Side-chain choices for a minibinder against molybdopterin adenylyltransferase

The chemical problem at this site on molybdopterin adenylyltransferase from Actinomycetes is that charged and nonpolar side chains lie close together across helices and an exposed strand. A binder has to cover the greasy parts while compensating for any water it strips from polar groups. The structures and outcomes here all come from computation, with no assay behind them.

Target sequence: MVTSHVVTASDRPSAGRAEDRSGPLLAEWLAGRGHTVERVVVPDGEPVAQAVRRAVEAGAELVLTTGGTGVTPRDRTPEVVAPLLCVEIPGIIEQVRAVGAAKGVAGAPLTRGVAGLVEGEHGRTVVITLPGSTGGVRDAIGVLDPLLDHLLDQVRGGDH

Starting minibinder, 83 residues: RLTPEEAERLLAEFDRLFQEFWRIYEENPGETGPRKERREDVGDEEDEVYVESVGPSPPETRRAYHRWLRFQQEMHRLFLASQ

Backbone model:
């Protein structure tokens, strides 16, 4: 059983929760894979890092964040999450950008997500920061779906 | 390799499948665990945190989601190959 958290970053969590289509889409994807999923909406910035740390402390194997990865002044998700990573896996975000660019999404090069592992008491947690738009999240699901079980198995060290 | 017309048709079909899935999802929400809202109490009023557990969606919603996801995976393959 995989425990996963989906963290939406929004300036206005109450309004963002009601309008957030990206967090529920990620959560539906993971629940459909049989994960136990918690969906969390927090403000932009340091509260995102706090939500990641709470997920790690709770023993989550996967944390996906959505939002805060563009270039506006409030977009700080990469800056607050990257220092938590003990191992970086840049190819995940690179592939999400490549898919967007191939489809002609002009803003695909502007996304600044990060992906990697965070070490905790229960083992390592995969953390991936994703765009806030439903288009970016849909691209990420397409990239991650075929590789996710292999990634989680590698992180666990159980099936070599 | 994809013509602009072919690309437009793929993106339109993808959007149509997504909208069908999303409509079914909104009309038929899955089982959601008890709501647990935890405010980070730091003496200020801006620390809103919303938490929910997400359970499995009904079979019809799951089928619509899988139709959309399978189409997306093929569409991504075609767009990447046309690079």

Each round makes one substitution in the current lead, which at first is the starting design.

Round 1 is Q19E in the binder's first helix, where Gln19 has no stable contact with the target. The prediction is a better binder. Glu19 forms a salt bridge with target Arg21, and another appears between binder Asp15 and target Arg138. Charge pairing probably explains the gain, and Q19E is carried forward.

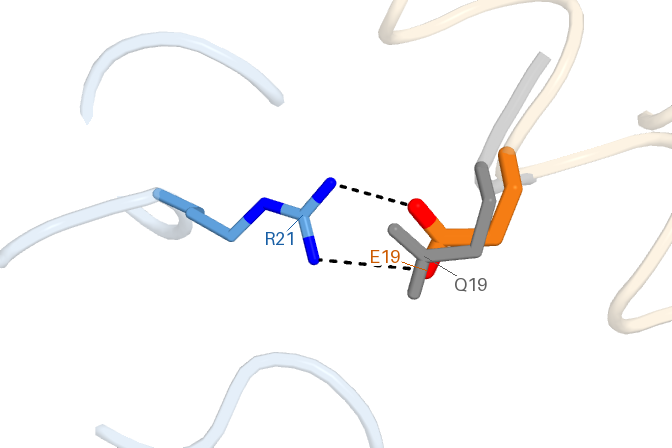
Q19E beside target Arg21, with the old side chain gray, the new one orange and target residues blue. Dashes in these pictures mark polar contacts in a single prediction; some don't hold up in repeat predictions, and the text doesn't count them.

Round 2 tries V51Y in the second strand, where Val51 only grazes target Glu38 and Arg39. The variant's estimated affinity is lower than the current lead's. Tyr51 rests against target Val40 and hydrogen bonds to Arg54, so the contacts alone do not explain the decline.

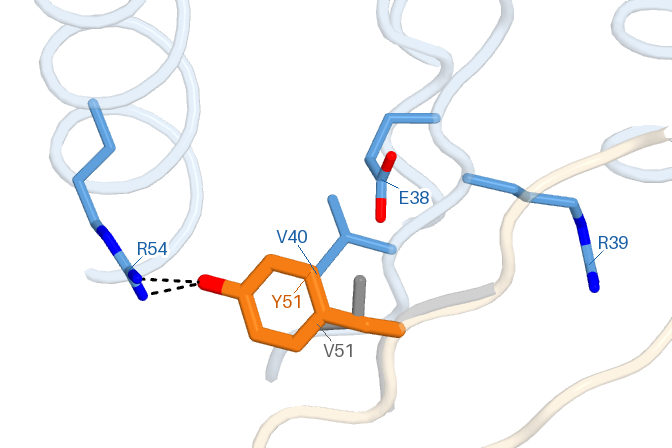
V51Y with target Glu38, Arg39, Val40 and Arg54.

Round 3 makes H76V in the second helix. His76 lies against target Val99, Lys103 and Asp139, and hydrogen bonds to the lysine. The variant likely ranks far below the current lead. Val76 keeps only the Val99 contact, suggesting that this spot needs histidine's reach and polarity.

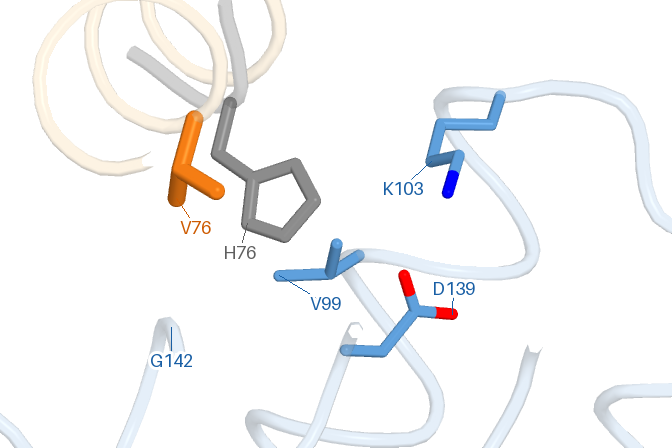
H76V with target Val99, Lys103, Asp139 and Gly142.

Round 4 brings W22R to the first helix, where Trp22 leans on target Arg21. What follows is a large predicted impairment. Arg22 makes a salt bridge with target Glu28, but binder Glu19 loses its bridge to Arg21, and binder Phe18 and Phe21 lose target Thr134 and Leu25, respectively. The indole may support this whole patch.

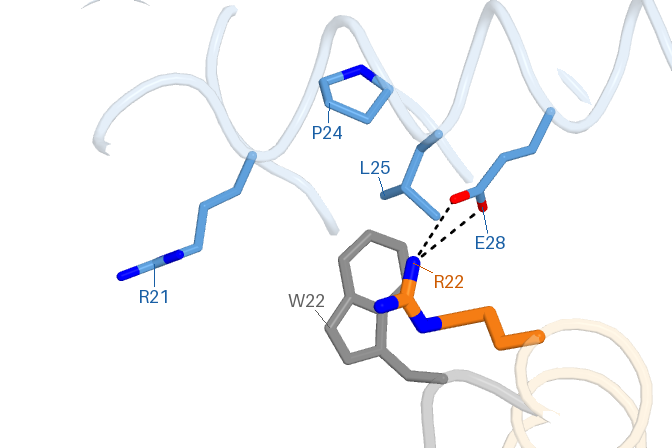
W22R with target Arg21, Pro24, Leu25 and Glu28.

Round 5 is Q73I, replacing a second-helix glutamine that hydrogen bonds to target Asp145. The computed result is a worse binder. Ile73 touches target Asp145 and Pro146 without that bond, and binder His76 loses its bond to target Lys103. Covering a carboxylate with hydrocarbon is plausibly part of the cost.

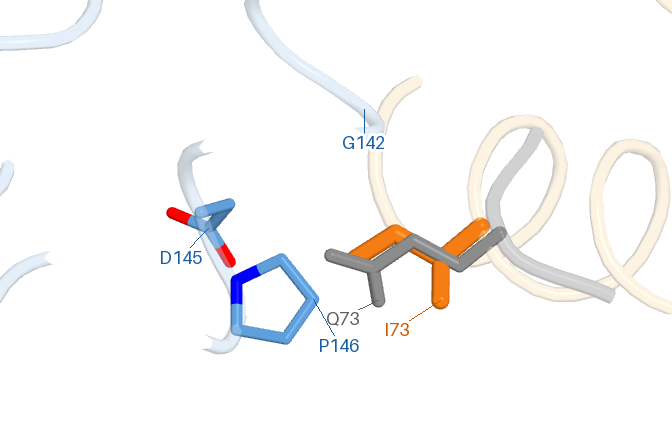
Q73I with target Gly142, Asp145 and Pro146.

Round 6 tests Y65F in the second helix, where Tyr65 sits against target Leu25, Glu28 and Trp29. Affinity is estimated to be much higher than the current lead's. Phe65 keeps the same partners, and binder Trp22 gains target Leu25, although binder Asp15 loses its salt bridge. The hydroxyl was probably costly to bury in this largely nonpolar spot. Y65F joins Q19E in the lead.

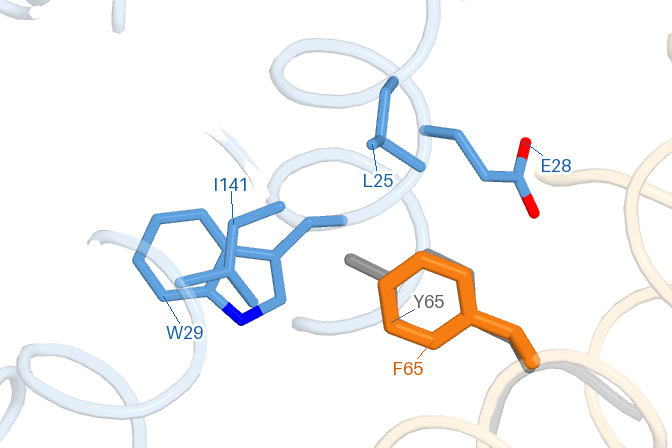
Y65F with target Leu25, Glu28, Trp29 and Ile141.

Round 7 makes E52D in the second strand. Glu52 holds target Arg39 through a backbone hydrogen bond and a salt bridge. The variant likely ranks alongside the current lead, so Glu52 stays. Asp52 preserves both interactions and adds a bridge to target Arg17, and either acid seems adequate here.

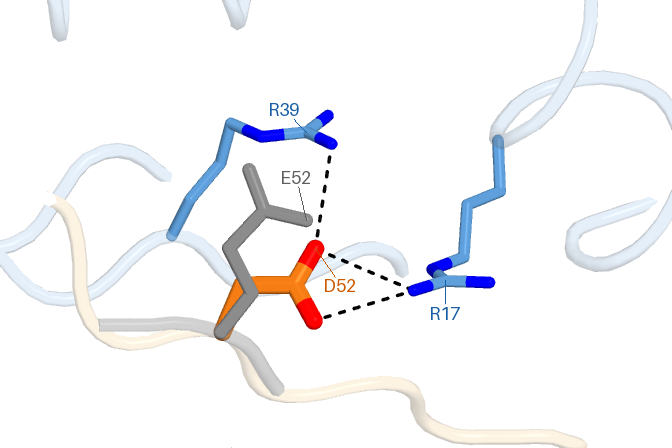
E52D with target Arg17 and Arg39.

Round 8 introduces S53Y on the same strand, where Ser53 brushes target Val37 and Glu38. No net effect on binding is predicted. Tyr53 lies against Glu38 and hydrogen bonds to it, perhaps only replacing what water would supply.

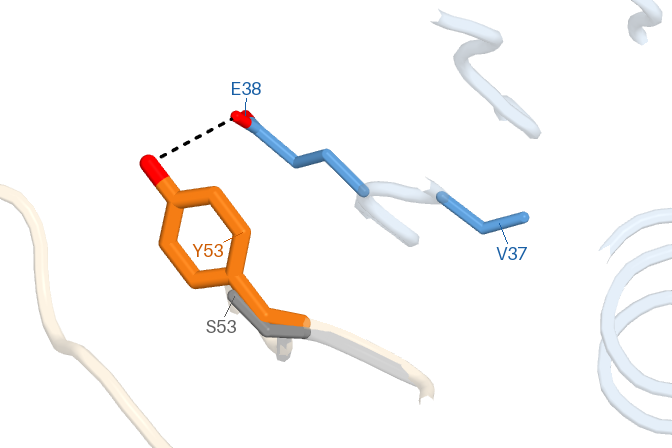
S53Y with target Val37 and Glu38.

Round 9 tries S53T at that same lightly engaged serine. The prediction is essentially unchanged binding. Thr53 also just skims target Val37 and Glu38, so its extra methyl apparently finds little to do.

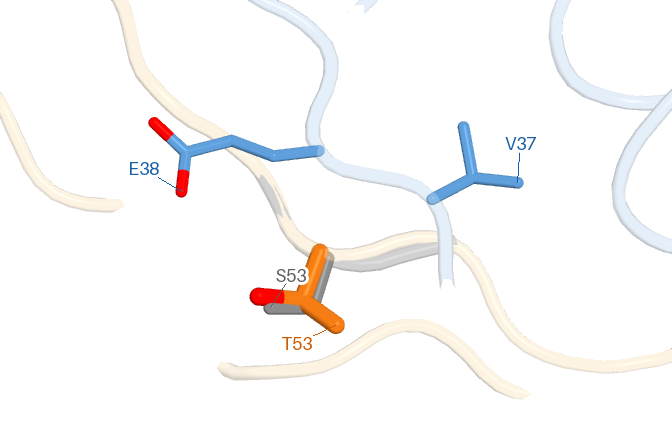
S53T with target Val37 and Glu38.

Round 10 is T61N in the second helix, where Thr61 has marginal contact with target Glu28. Estimated affinity stays close to the current lead's, and the substitution is not kept. Asn61 is equally peripheral, which probably explains the tolerance.

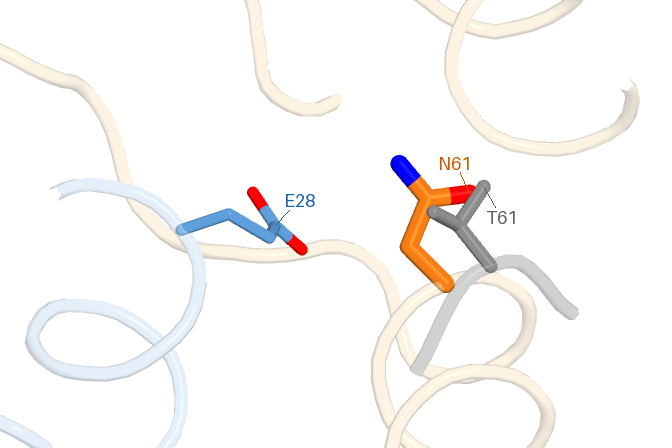
T61N with target Glu28.

Round 11 puts Q72Y in the second helix. Gln72 rests on target Arg138 and hydrogen bonds to its backbone. The variant likely ranks below the current lead. Tyr72 meets target Asp139 and Gly142 instead, while binder Gln73 and His76 also lose their hydrogen bonds. The bulky ring seems to disturb a cluster of polar interactions.

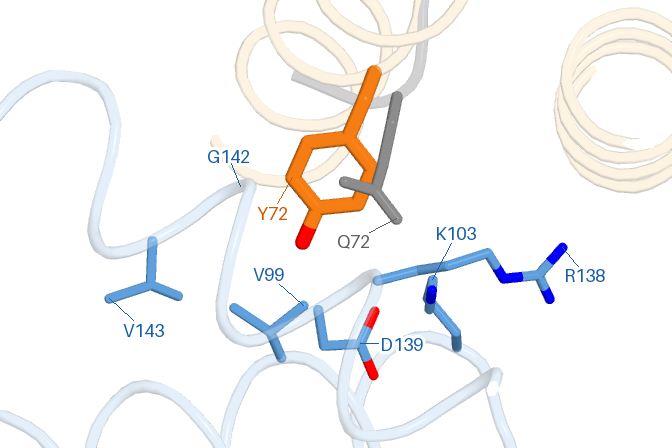
Q72Y with target Val99, Lys103, Arg138, Asp139, Gly142 and Val143.

Round 12 makes D47V in the second strand, where Asp47 has no persistent target contact. Predicted binding is enhanced. Val47 settles against target Pro43 and Pro47, and binder Val42 gains contact with target Glu46. Valine favors strands and probably suits the nonpolar proline rings better than a carboxylate does. D47V is added to the lead.

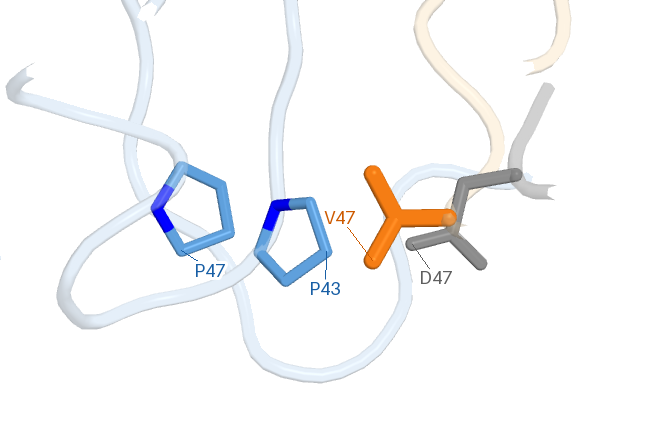
D47V with target Pro43 and Pro47.

Round 13 is Y50S in the second strand. Tyr50 covers target Pro13 and Ser14 and pairs through its backbone with target Val41. Computed binding is about the same, and Tyr50 stays. Ser50 gives up the loop contacts but touches Val41 and keeps the backbone bond, which may matter more than the ring.

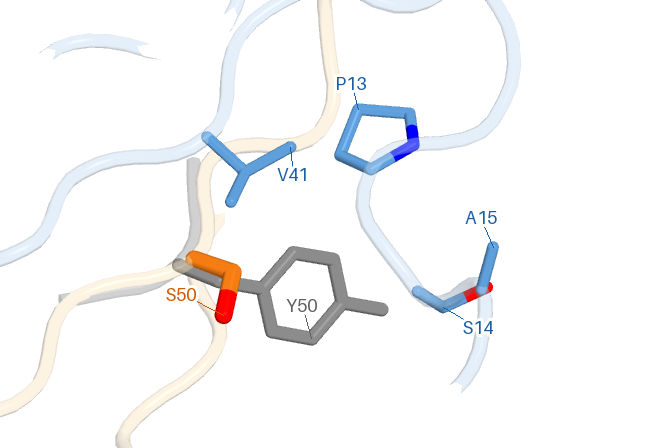
Y50S with target Pro13, Ser14, Ala15 and Val41.

Round 14 tries S53H, replacing a serine that in the current lead hydrogen bonds to target Glu38. The affinity estimate is close to the lead's. His53 lacks that bond and makes only glancing contact with target Val37 and Glu38. As with tyrosine and threonine, side-chain identity seems to count for little, and Ser53 remains.

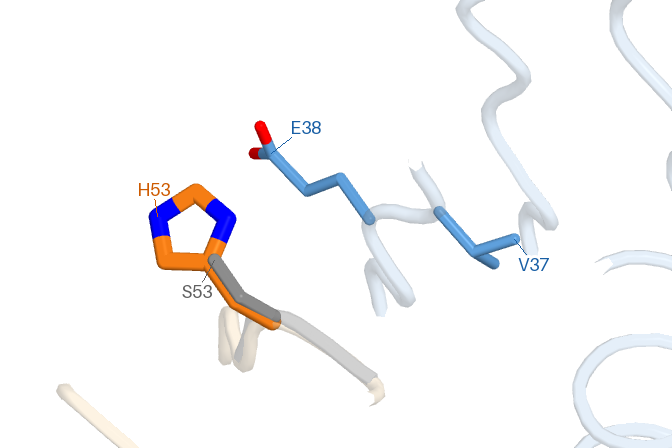
S53H with target Val37 and Glu38.

Round 15 tests F18H in the first helix, where Phe18 contacts target Leu25, Thr134 and Arg138. The variant likely ranks level with the current lead and is not adopted. His18 loses Thr134 but keeps Leu25 and Arg138, so a smaller flat ring may be enough.

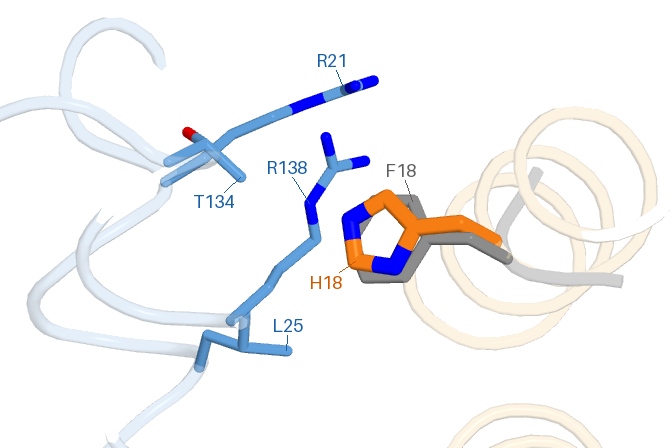
F18H with target Arg21, Leu25, Thr134 and Arg138.

Round 16 makes R62V in the second helix, where Arg62 scarcely reaches target Glu28. Modelled binding shows no net change, and the lead stands. Val62 is similarly detached, and the arginine presumably had little interaction to lose.

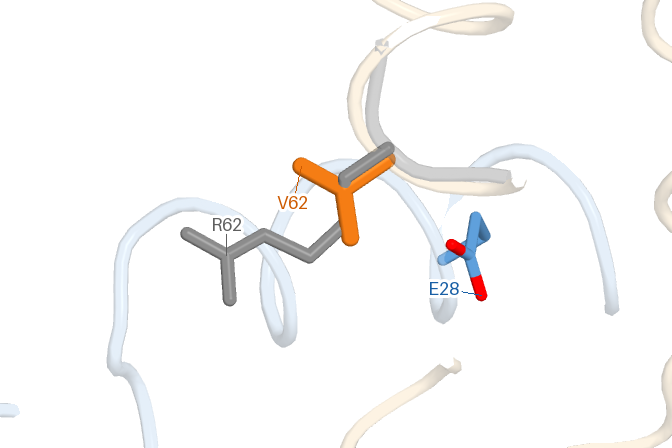
R62V with target Glu28.

The best design in the series carries Q19E, Y65F and D47V. It is predicted to bind far better than the start, and its interface is modelled with confidence.

Final sequence: RLTPEEAERLLAEFDRLFEEFWRIYEENPGETGPRKERREDVGDEEVEVYVESVGPSPPETRRAFHRWLRFQQEMHRLFLASQ

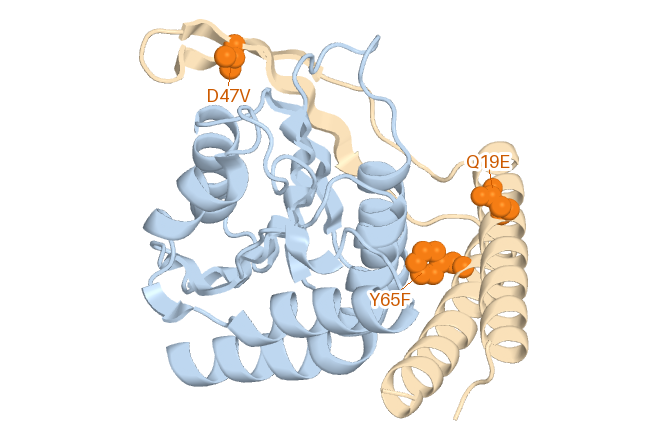
The final complex, with the target pale blue, the binder pale orange and the side chains that differ from the start as orange spheres.

The predictions favor a binder that surrounds target Leu25 with rings, here Phe18, Phe21, Trp22 and Phe65. Binder position 65 does much better with phenylalanine than tyrosine, while position 18 accepts histidine. Beside this cluster, an acid at binder position 19 suits target Arg21. In the second helix, the favored side chains are polar, with binder Gln72, Gln73 and His76 hydrogen bonding to the target's Arg138 backbone, Asp145 and Lys103, respectively.

Along the strand, the favored design pairs the backbone of binder positions 50, 52 and 54 with target Val41, Arg39 and Val37, and places a small hydrophobic residue at position 47 against the target's prolines. Binder positions 50, 52, 53, 61 and 62 tolerate the substitutions tried. The predictions argue against arginine at binder position 22, tyrosine at 51 or 72, and branched nonpolar residues at 73 or 76, even where these add new contacts.